# Mutating a minibinder against 5-carboxymethyl-2-hydroxymuconate isomerase

The target is 5-carboxymethyl-2-hydroxymuconate isomerase from Streptomycetaceae.

Target sequence: MPHTTVEYSGTLAEALDRPAFGKALHEALVTVAGGRADGCKTRFVRHDDLYIADGSPDRAMVHVEIALLSGRTPEVKRALTEAVLAALRENTAPTPRLEVQFSVDLRDLDRESYARHEEPRTAS

Starting binder, our first working design: MTEEEVKEIIKQILAGLIVEILKARAALKDIKNNPAVGGEIKEEIESARQTLLKIKDASVATTYELSQ

The predicted pose of the binder on its target:
Amino acid sequence: MPHTTVEYSGTLAEALDRPAFGKALHEALVTVAGGRADGCKTRFVRHDDLYIADGSPDRAMVHVEIALLSGRTPEVKRALTEAVLAALRENTAPTPRLEVQFSVDLRDLDRESYARHEEPRTAS
Amino acid sequence: MTEEEVKEIIKQILAGLIVEILKARAALKDIKNNPAVGGEIKEEIESARQTLLKIKDASVATTYELSQ
Repeated sequence: MPHTTVEYSGTLAEALDRPAFGKALHEALVTVAGGRADGCKTRFVRHDDLYIADGSPDRAMVHVEIALLSGRTPEVKRALTEAVLAALRENTAPTPRLEVQFSVDLRDLDRESYARHEEPRTAS
Repeated sequence: MTEEEVKEIIKQILAGLIVEILKARAALKDIKNNPAVGGEIKEEIESARQTLLKIKDASVATTYELSQ
């Protein structure tokens, strides 16, 4: 059920290994935060029109926003964001000509109002 | 203690280990990439990082098994 959005500078499109990060991210969601593996959904959003800090073209960013059902302790939430930040750095190749800012944030989904349905595949 | 309580305790221990392994791998990557570090030391660092990765992967797999 965790929903994750990864927003990244287009200048990082080759450096950020999106499949490898997605795998590592979902592993952290399950192992650190107790999420269900088959419910994790991650979307990658490329941005080519950015103004970062002083606007220098040598600045780039990756921002990860994780939405989880409420109920986890602050300690678990901090451990998760630290693990995800480490995974993000691991799966981003060096870019010596860019100053890259990485960030991970987490917000609660309202457990009492969250709804979902899964439509099974019926054709083989 | 119930079987389910034991499984949850084990998963909590593994979660802590996975976090520390990921942090250690990142710190070692920074050291490996320092220009002052020679090639033999870089290889030893990368060997250590790969050992940590294997331990992390095993910990993840065990967590998945206990969650079934």

Every structure and every effect on binding described here is a computational prediction, not a measurement.

1. Is the mutant carrying R25F and D30K a better binder than the working design? Result: No, it is predicted to be far poorer. On the binder's first helix, Arg25 forms a salt bridge with target Glu90, and Asp30 with target Arg89. The mutant cannot be placed reliably, probably because it removes one charge and reverses the other, though we cannot divide the blame.

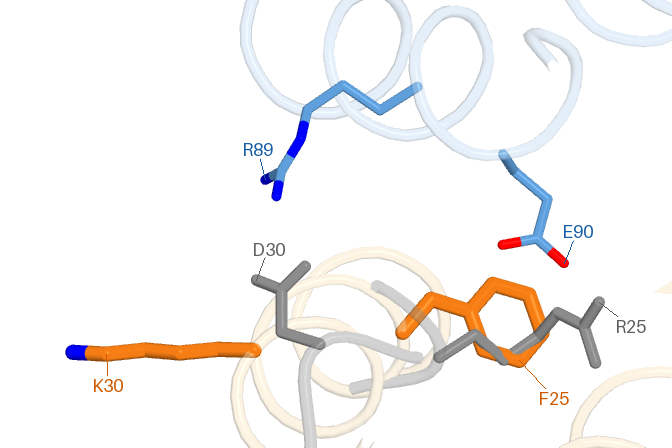
R25F and D30K with target Arg89 and Glu90, with old side chains gray, new ones orange and target residues blue. The close-ups each come from a single predicted structure, whose polar contacts are dashed; the text counts only contacts that most of the models share.

2. What does V60A do to the strength of the complex? Result: It weakens the modelled complex. Val60, on the binder's second helix, rests against target Glu27 and Thr31. Alanine reaches only Glu27, which suggests that valine's extra methyl groups supply useful packing.

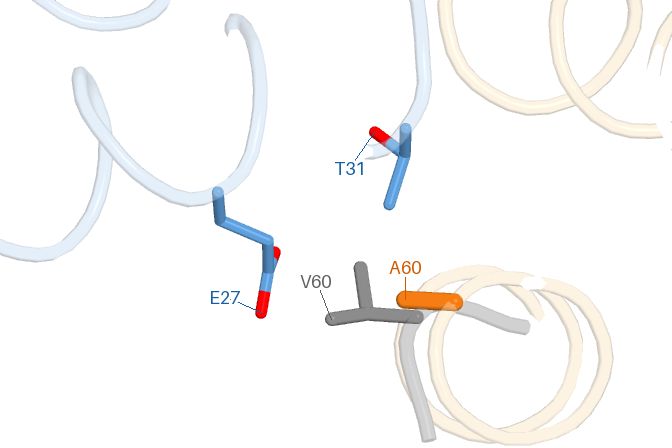
V60A with target Glu27 and Thr31.

3. Do A26I and K56P impair binding? Result: Yes, predicted binding is severely impaired. Binder Ala26 only grazes target Arg89, while binder Lys56 forms a salt bridge with target Glu27. No trustworthy complex emerges for the mutant. Proline removes the charge and may distort the second helix, but isoleucine could also be too bulky.

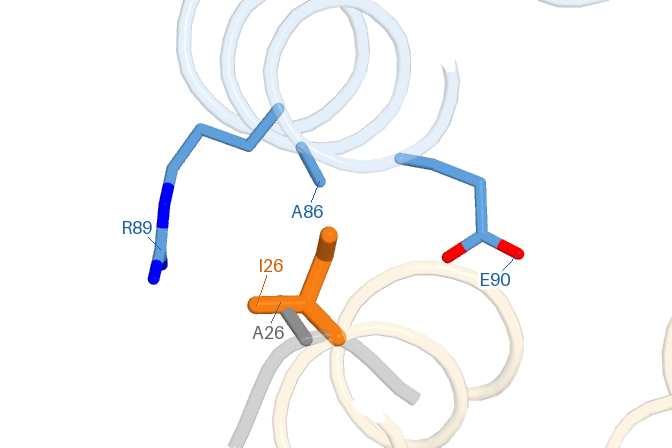
A26I with target Ala86, Arg89 and Glu90.

4. How would you rate R49K with V60A: helps, hurts, or neutral? Result: The pair hurts predicted binding badly. Arg49, on the binder's second helix, pairs with target Glu90, and the mutant has no dependable placement. Since V60A alone costs less, lysine seems a poor substitute here, perhaps lacking arginine's reach and hydrogen-bonding geometry.

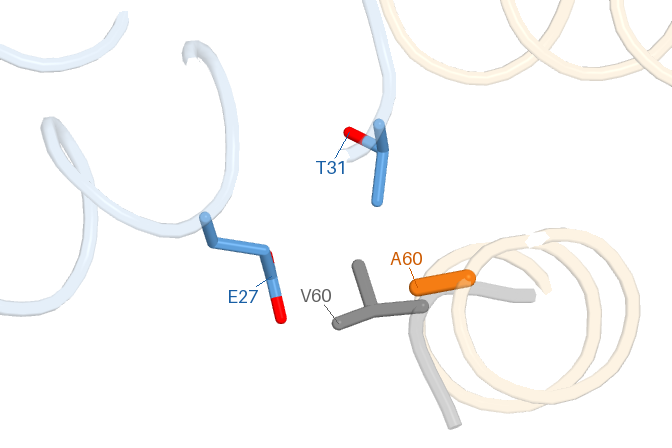
V60A, one mutation of the pair, with target Glu27 and Thr31.

5. Does K56R make a better binder than the working design? Result: No, it makes a much poorer one in the prediction. Arginine could in principle keep the salt bridge to target Glu27, yet no convincing bound arrangement appears. The contacts do not explain why, but charge alone seems insufficient.

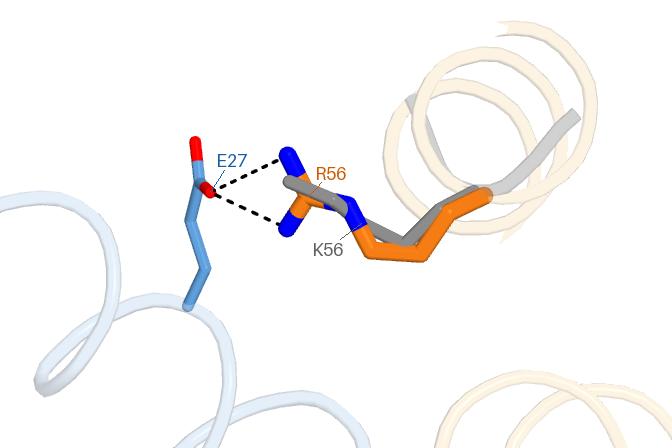
K56R with target Glu27.

6. What does Y64K do to the strength of the complex? Result: It is predicted to weaken it. Binder Tyr64 lies against target Val30, whereas lysine finds no lasting partner. Binder Ala26 gains contact with target Ala86, apparently too little to make up for losing an aromatic ring on a nonpolar surface.

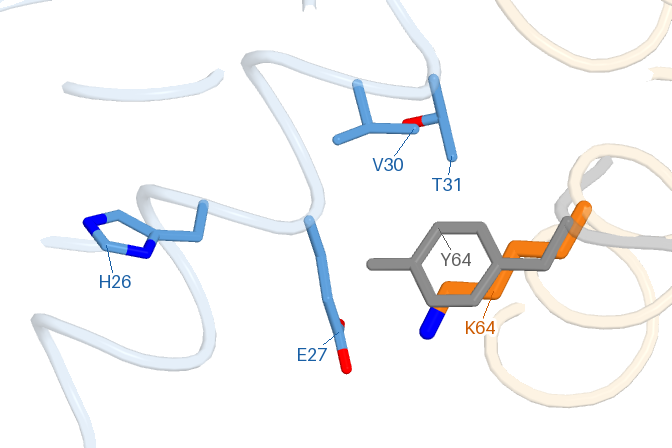
Y64K with target His26, Glu27, Val30 and Thr31.

7. Does V60W impair binding? Result: Yes, computed binding suffers greatly. Binder Val60 fits against target Glu27 and Thr31, but with tryptophan the binder's placement becomes uncertain. The large ring probably overfills a site that alanine underfills.

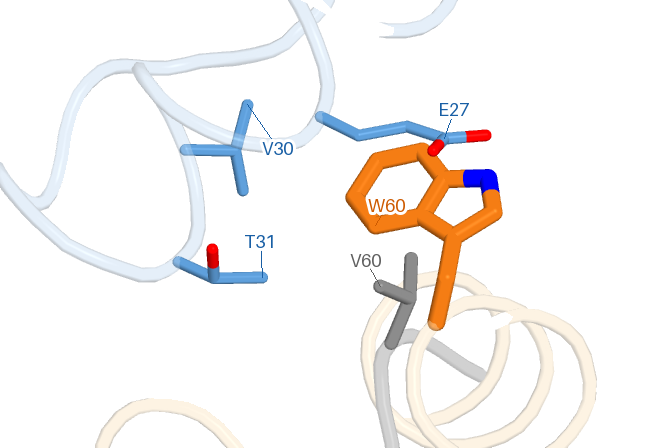
V60W with target Glu27, Val30 and Thr31.

8. Do I41V and T63V help, hurt, or make no difference? Result: They help predicted binding, and this mutant becomes the working design. Binder position 41 has no stable target contact before or after, while position 63 keeps touching target Thr31. Swapping threonine's hydroxyl for a methyl may improve that packing, but neither mutation is tested alone.

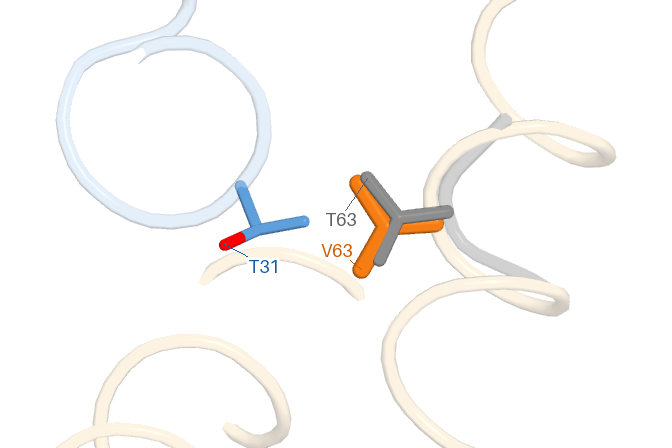
T63V with target Thr31.

9. Is the D57N mutant a better binder than the new working design? Result: No, they are predicted to be on par, and Asp57 stays. Binder Asp57 sits near target Glu27, another negative charge. Asparagine removes that pairing and makes no lasting contact, so any repulsion seems to cost little.

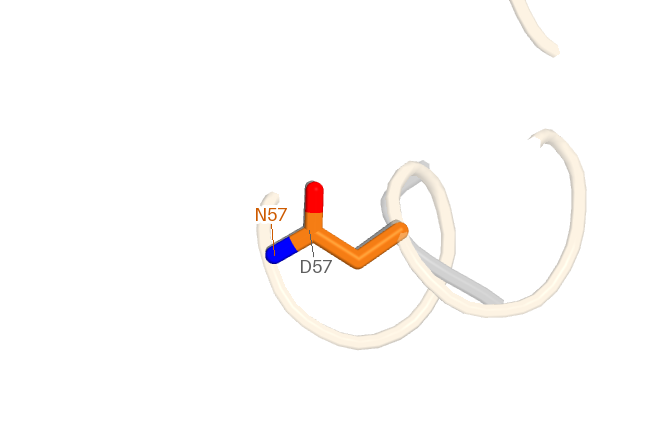
D57N, with no target residue near enough to draw.

10. What do V63Q and Y64I do to the strength of the complex? Result: Nothing notable in the prediction, so neither is kept. Binder Gln63 retains the packing against target Thr31 and adds a hydrogen bond to its backbone, while Ile64 loses tyrosine's contact with target Val30. Binder Lys56 also settles against target Glu27. Gains and losses may cancel.

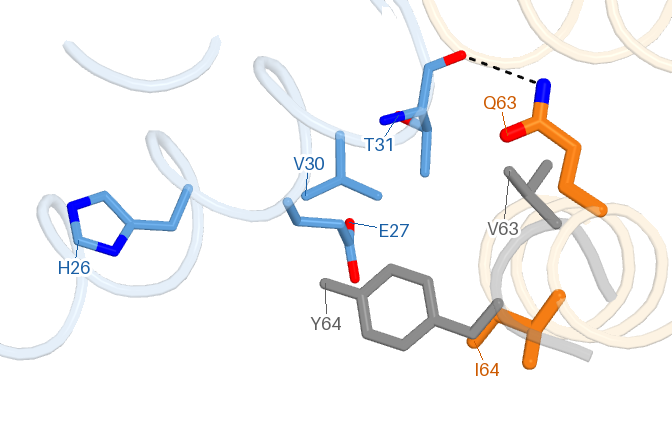
V63Q and Y64I with target His26, Glu27, Val30 and Thr31.

11. Do V19I and R25E impair binding? Result: Yes, modelled binding is heavily impaired. In the working design, Val19 nestles against target Val32 and Ala79, and Arg25 pairs with target Glu90. The mutant has no reliable bound structure. Facing Glu90 with another negative charge is the likely problem, although the larger isoleucine may contribute.

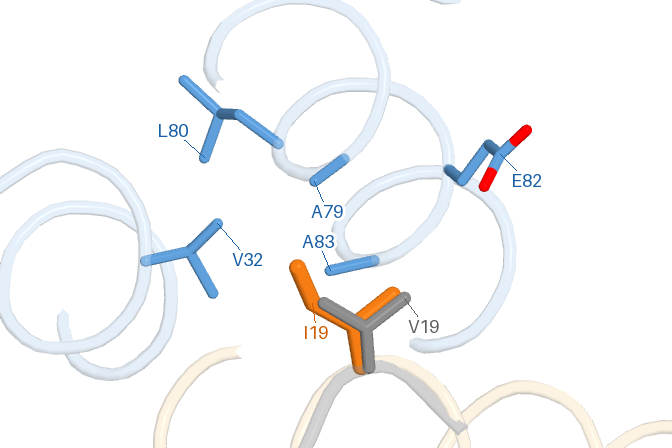
V19I laid onto the working design's pose, with target Val32, Ala79, Leu80, Glu82 and Ala83.

12. How would you rate E65S: helps, hurts, or neutral? Result: It is neutral for predicted binding and is not kept. Neither glutamate nor serine at binder position 65 holds a contact with the target, so there is presumably little to gain or lose.

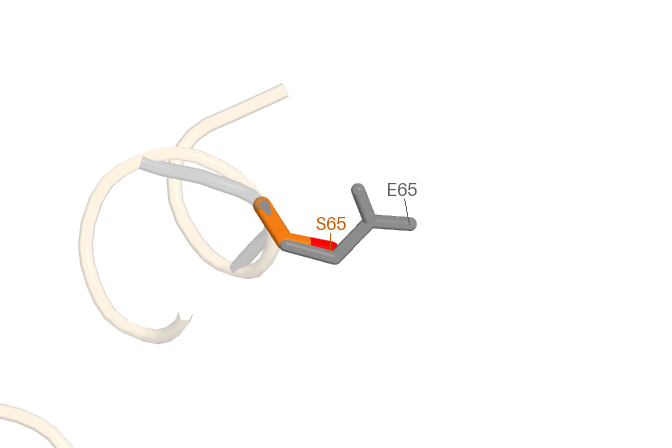
E65S, with no target residue near enough to draw.

13. Is the G16P mutant a better binder than the working design? Result: Yes, it is predicted to be better, and it becomes the working design. Neither glycine nor proline here steadily touches the target. However, binder Val19 trades target Ala79 for Ala83, binder Ala26 gains packing against target Arg89, and binder Tyr64 reaches target Ala37. Proline often disrupts helices, but here it may bend or stiffen the first helix into a better fit.

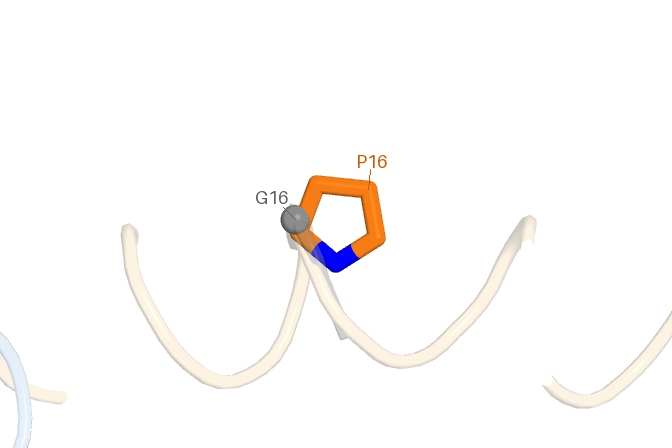
G16P, with no target residue near enough to draw.

14. With Pro16 in the binder, what does E65S do to the strength of the complex? Result: Again nothing notable is predicted, and Glu65 stays. Even with the adjusted contacts elsewhere, neither side chain engages the target consistently.

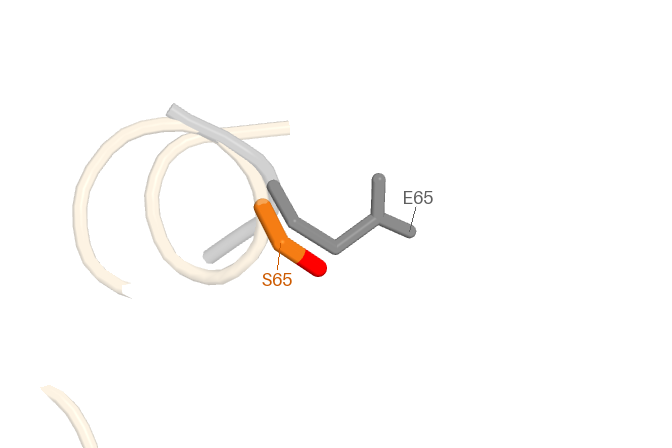
E65S in the Pro16 binder, with no target residue near enough to draw.

15. Does A26V impair binding? Result: No, it improves predicted binding and joins the working design. Binder Ala26 already lies against target Ala86 and Arg89, and valine keeps the same partners. Its larger nonpolar side chain probably fills the space more snugly.

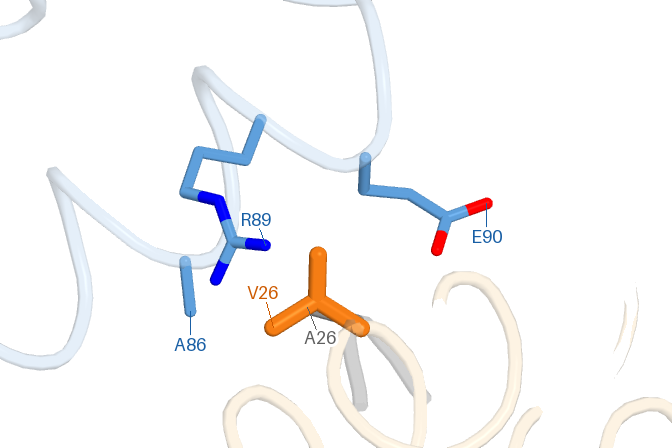
A26V with target Ala86, Arg89 and Glu90.

16. Do V26L and V60F help, hurt, or make no difference? Result: They hurt computed binding greatly. Both keep their old partners, with binder Leu26 also reaching target Glu90 and binder Phe60 reaching target Val30. Yet binder Val19 loses target Val32, and binder Tyr64 loses Val30. The added bulk, at either position or both, seems to displace useful packing elsewhere.

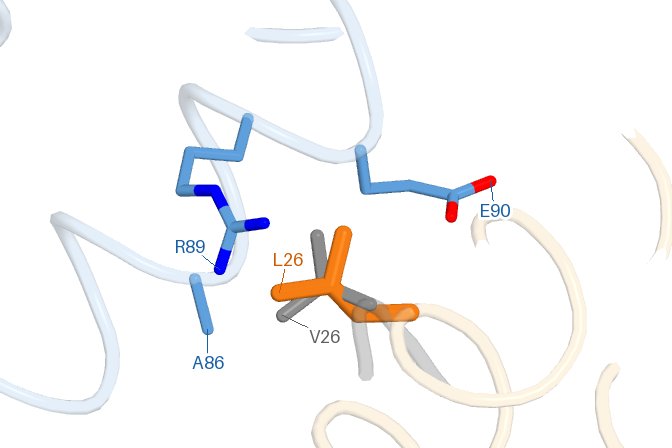
V26L with target Ala86, Arg89 and Glu90.

17. Do A15N and Y64I make a better binder than the working design? Result: No, this mutant is predicted to be poorer. Binder Ala15 only brushes target Thr31 and Val32, whereas asparagine hydrogen-bonds to the Thr31 backbone. Binder Val19 also regains target Ala79. But binder Ile64 touches Thr31 in place of tyrosine's partners, target Val30 and Ala37. That loss may outweigh the gains, though the two mutations are not separated.

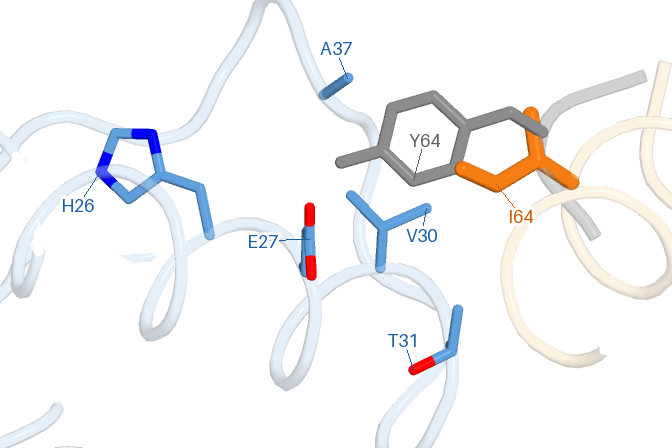
Y64I with target His26, Glu27, Val30, Thr31 and Ala37.

The best design carries G16P, A26V, I41V and T63V. Its interface is modelled with confidence, and it is predicted to bind far better than the starting binder.

Final sequence: MTEEEVKEIIKQILAPLIVEILKARVALKDIKNNPAVGGEVKEEIESARQTLLKIKDASVATVYELSQ

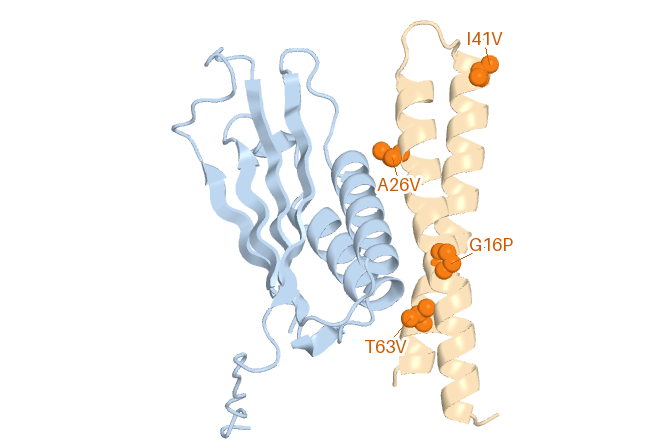
The whole final complex, with the target pale blue, the binder pale orange and the side chains changed by G16P, A26V, I41V and T63V as orange spheres.

So what does this target want from a binder? The predictions favor complementary charges: binder Arg25 and Arg49 facing target Glu90, binder Asp30 facing target Arg89, and binder Lys56 facing target Glu27. Every mutant that alters one of these fares far worse, though only Lys56 is changed alone. Binder Lys23 also pairs with target Glu82, and binder Lys29 hydrogen-bonds to the target backbone at Arg89, Glu90 and Thr92, but neither is tested.

The predictions also favor moderately sized nonpolar side chains, notably binder Val26 against target Ala86 and Arg89, and binder Val60 against target Glu27 and Thr31. Binder Ile18, Val19, Leu22 and Val63 extend this surface over target Thr31, Val32 and Ala83. The ring of binder Tyr64 covers target Val30 and Ala37, while binder Pro16 appears to help indirectly.

They argue against disturbing the salt bridges, even by swapping lysine and arginine, against shrinking or greatly enlarging binder Val60, and against giving up Tyr64 without compensation. An added contact is no assurance of better predicted binding when existing packing is lost alongside it.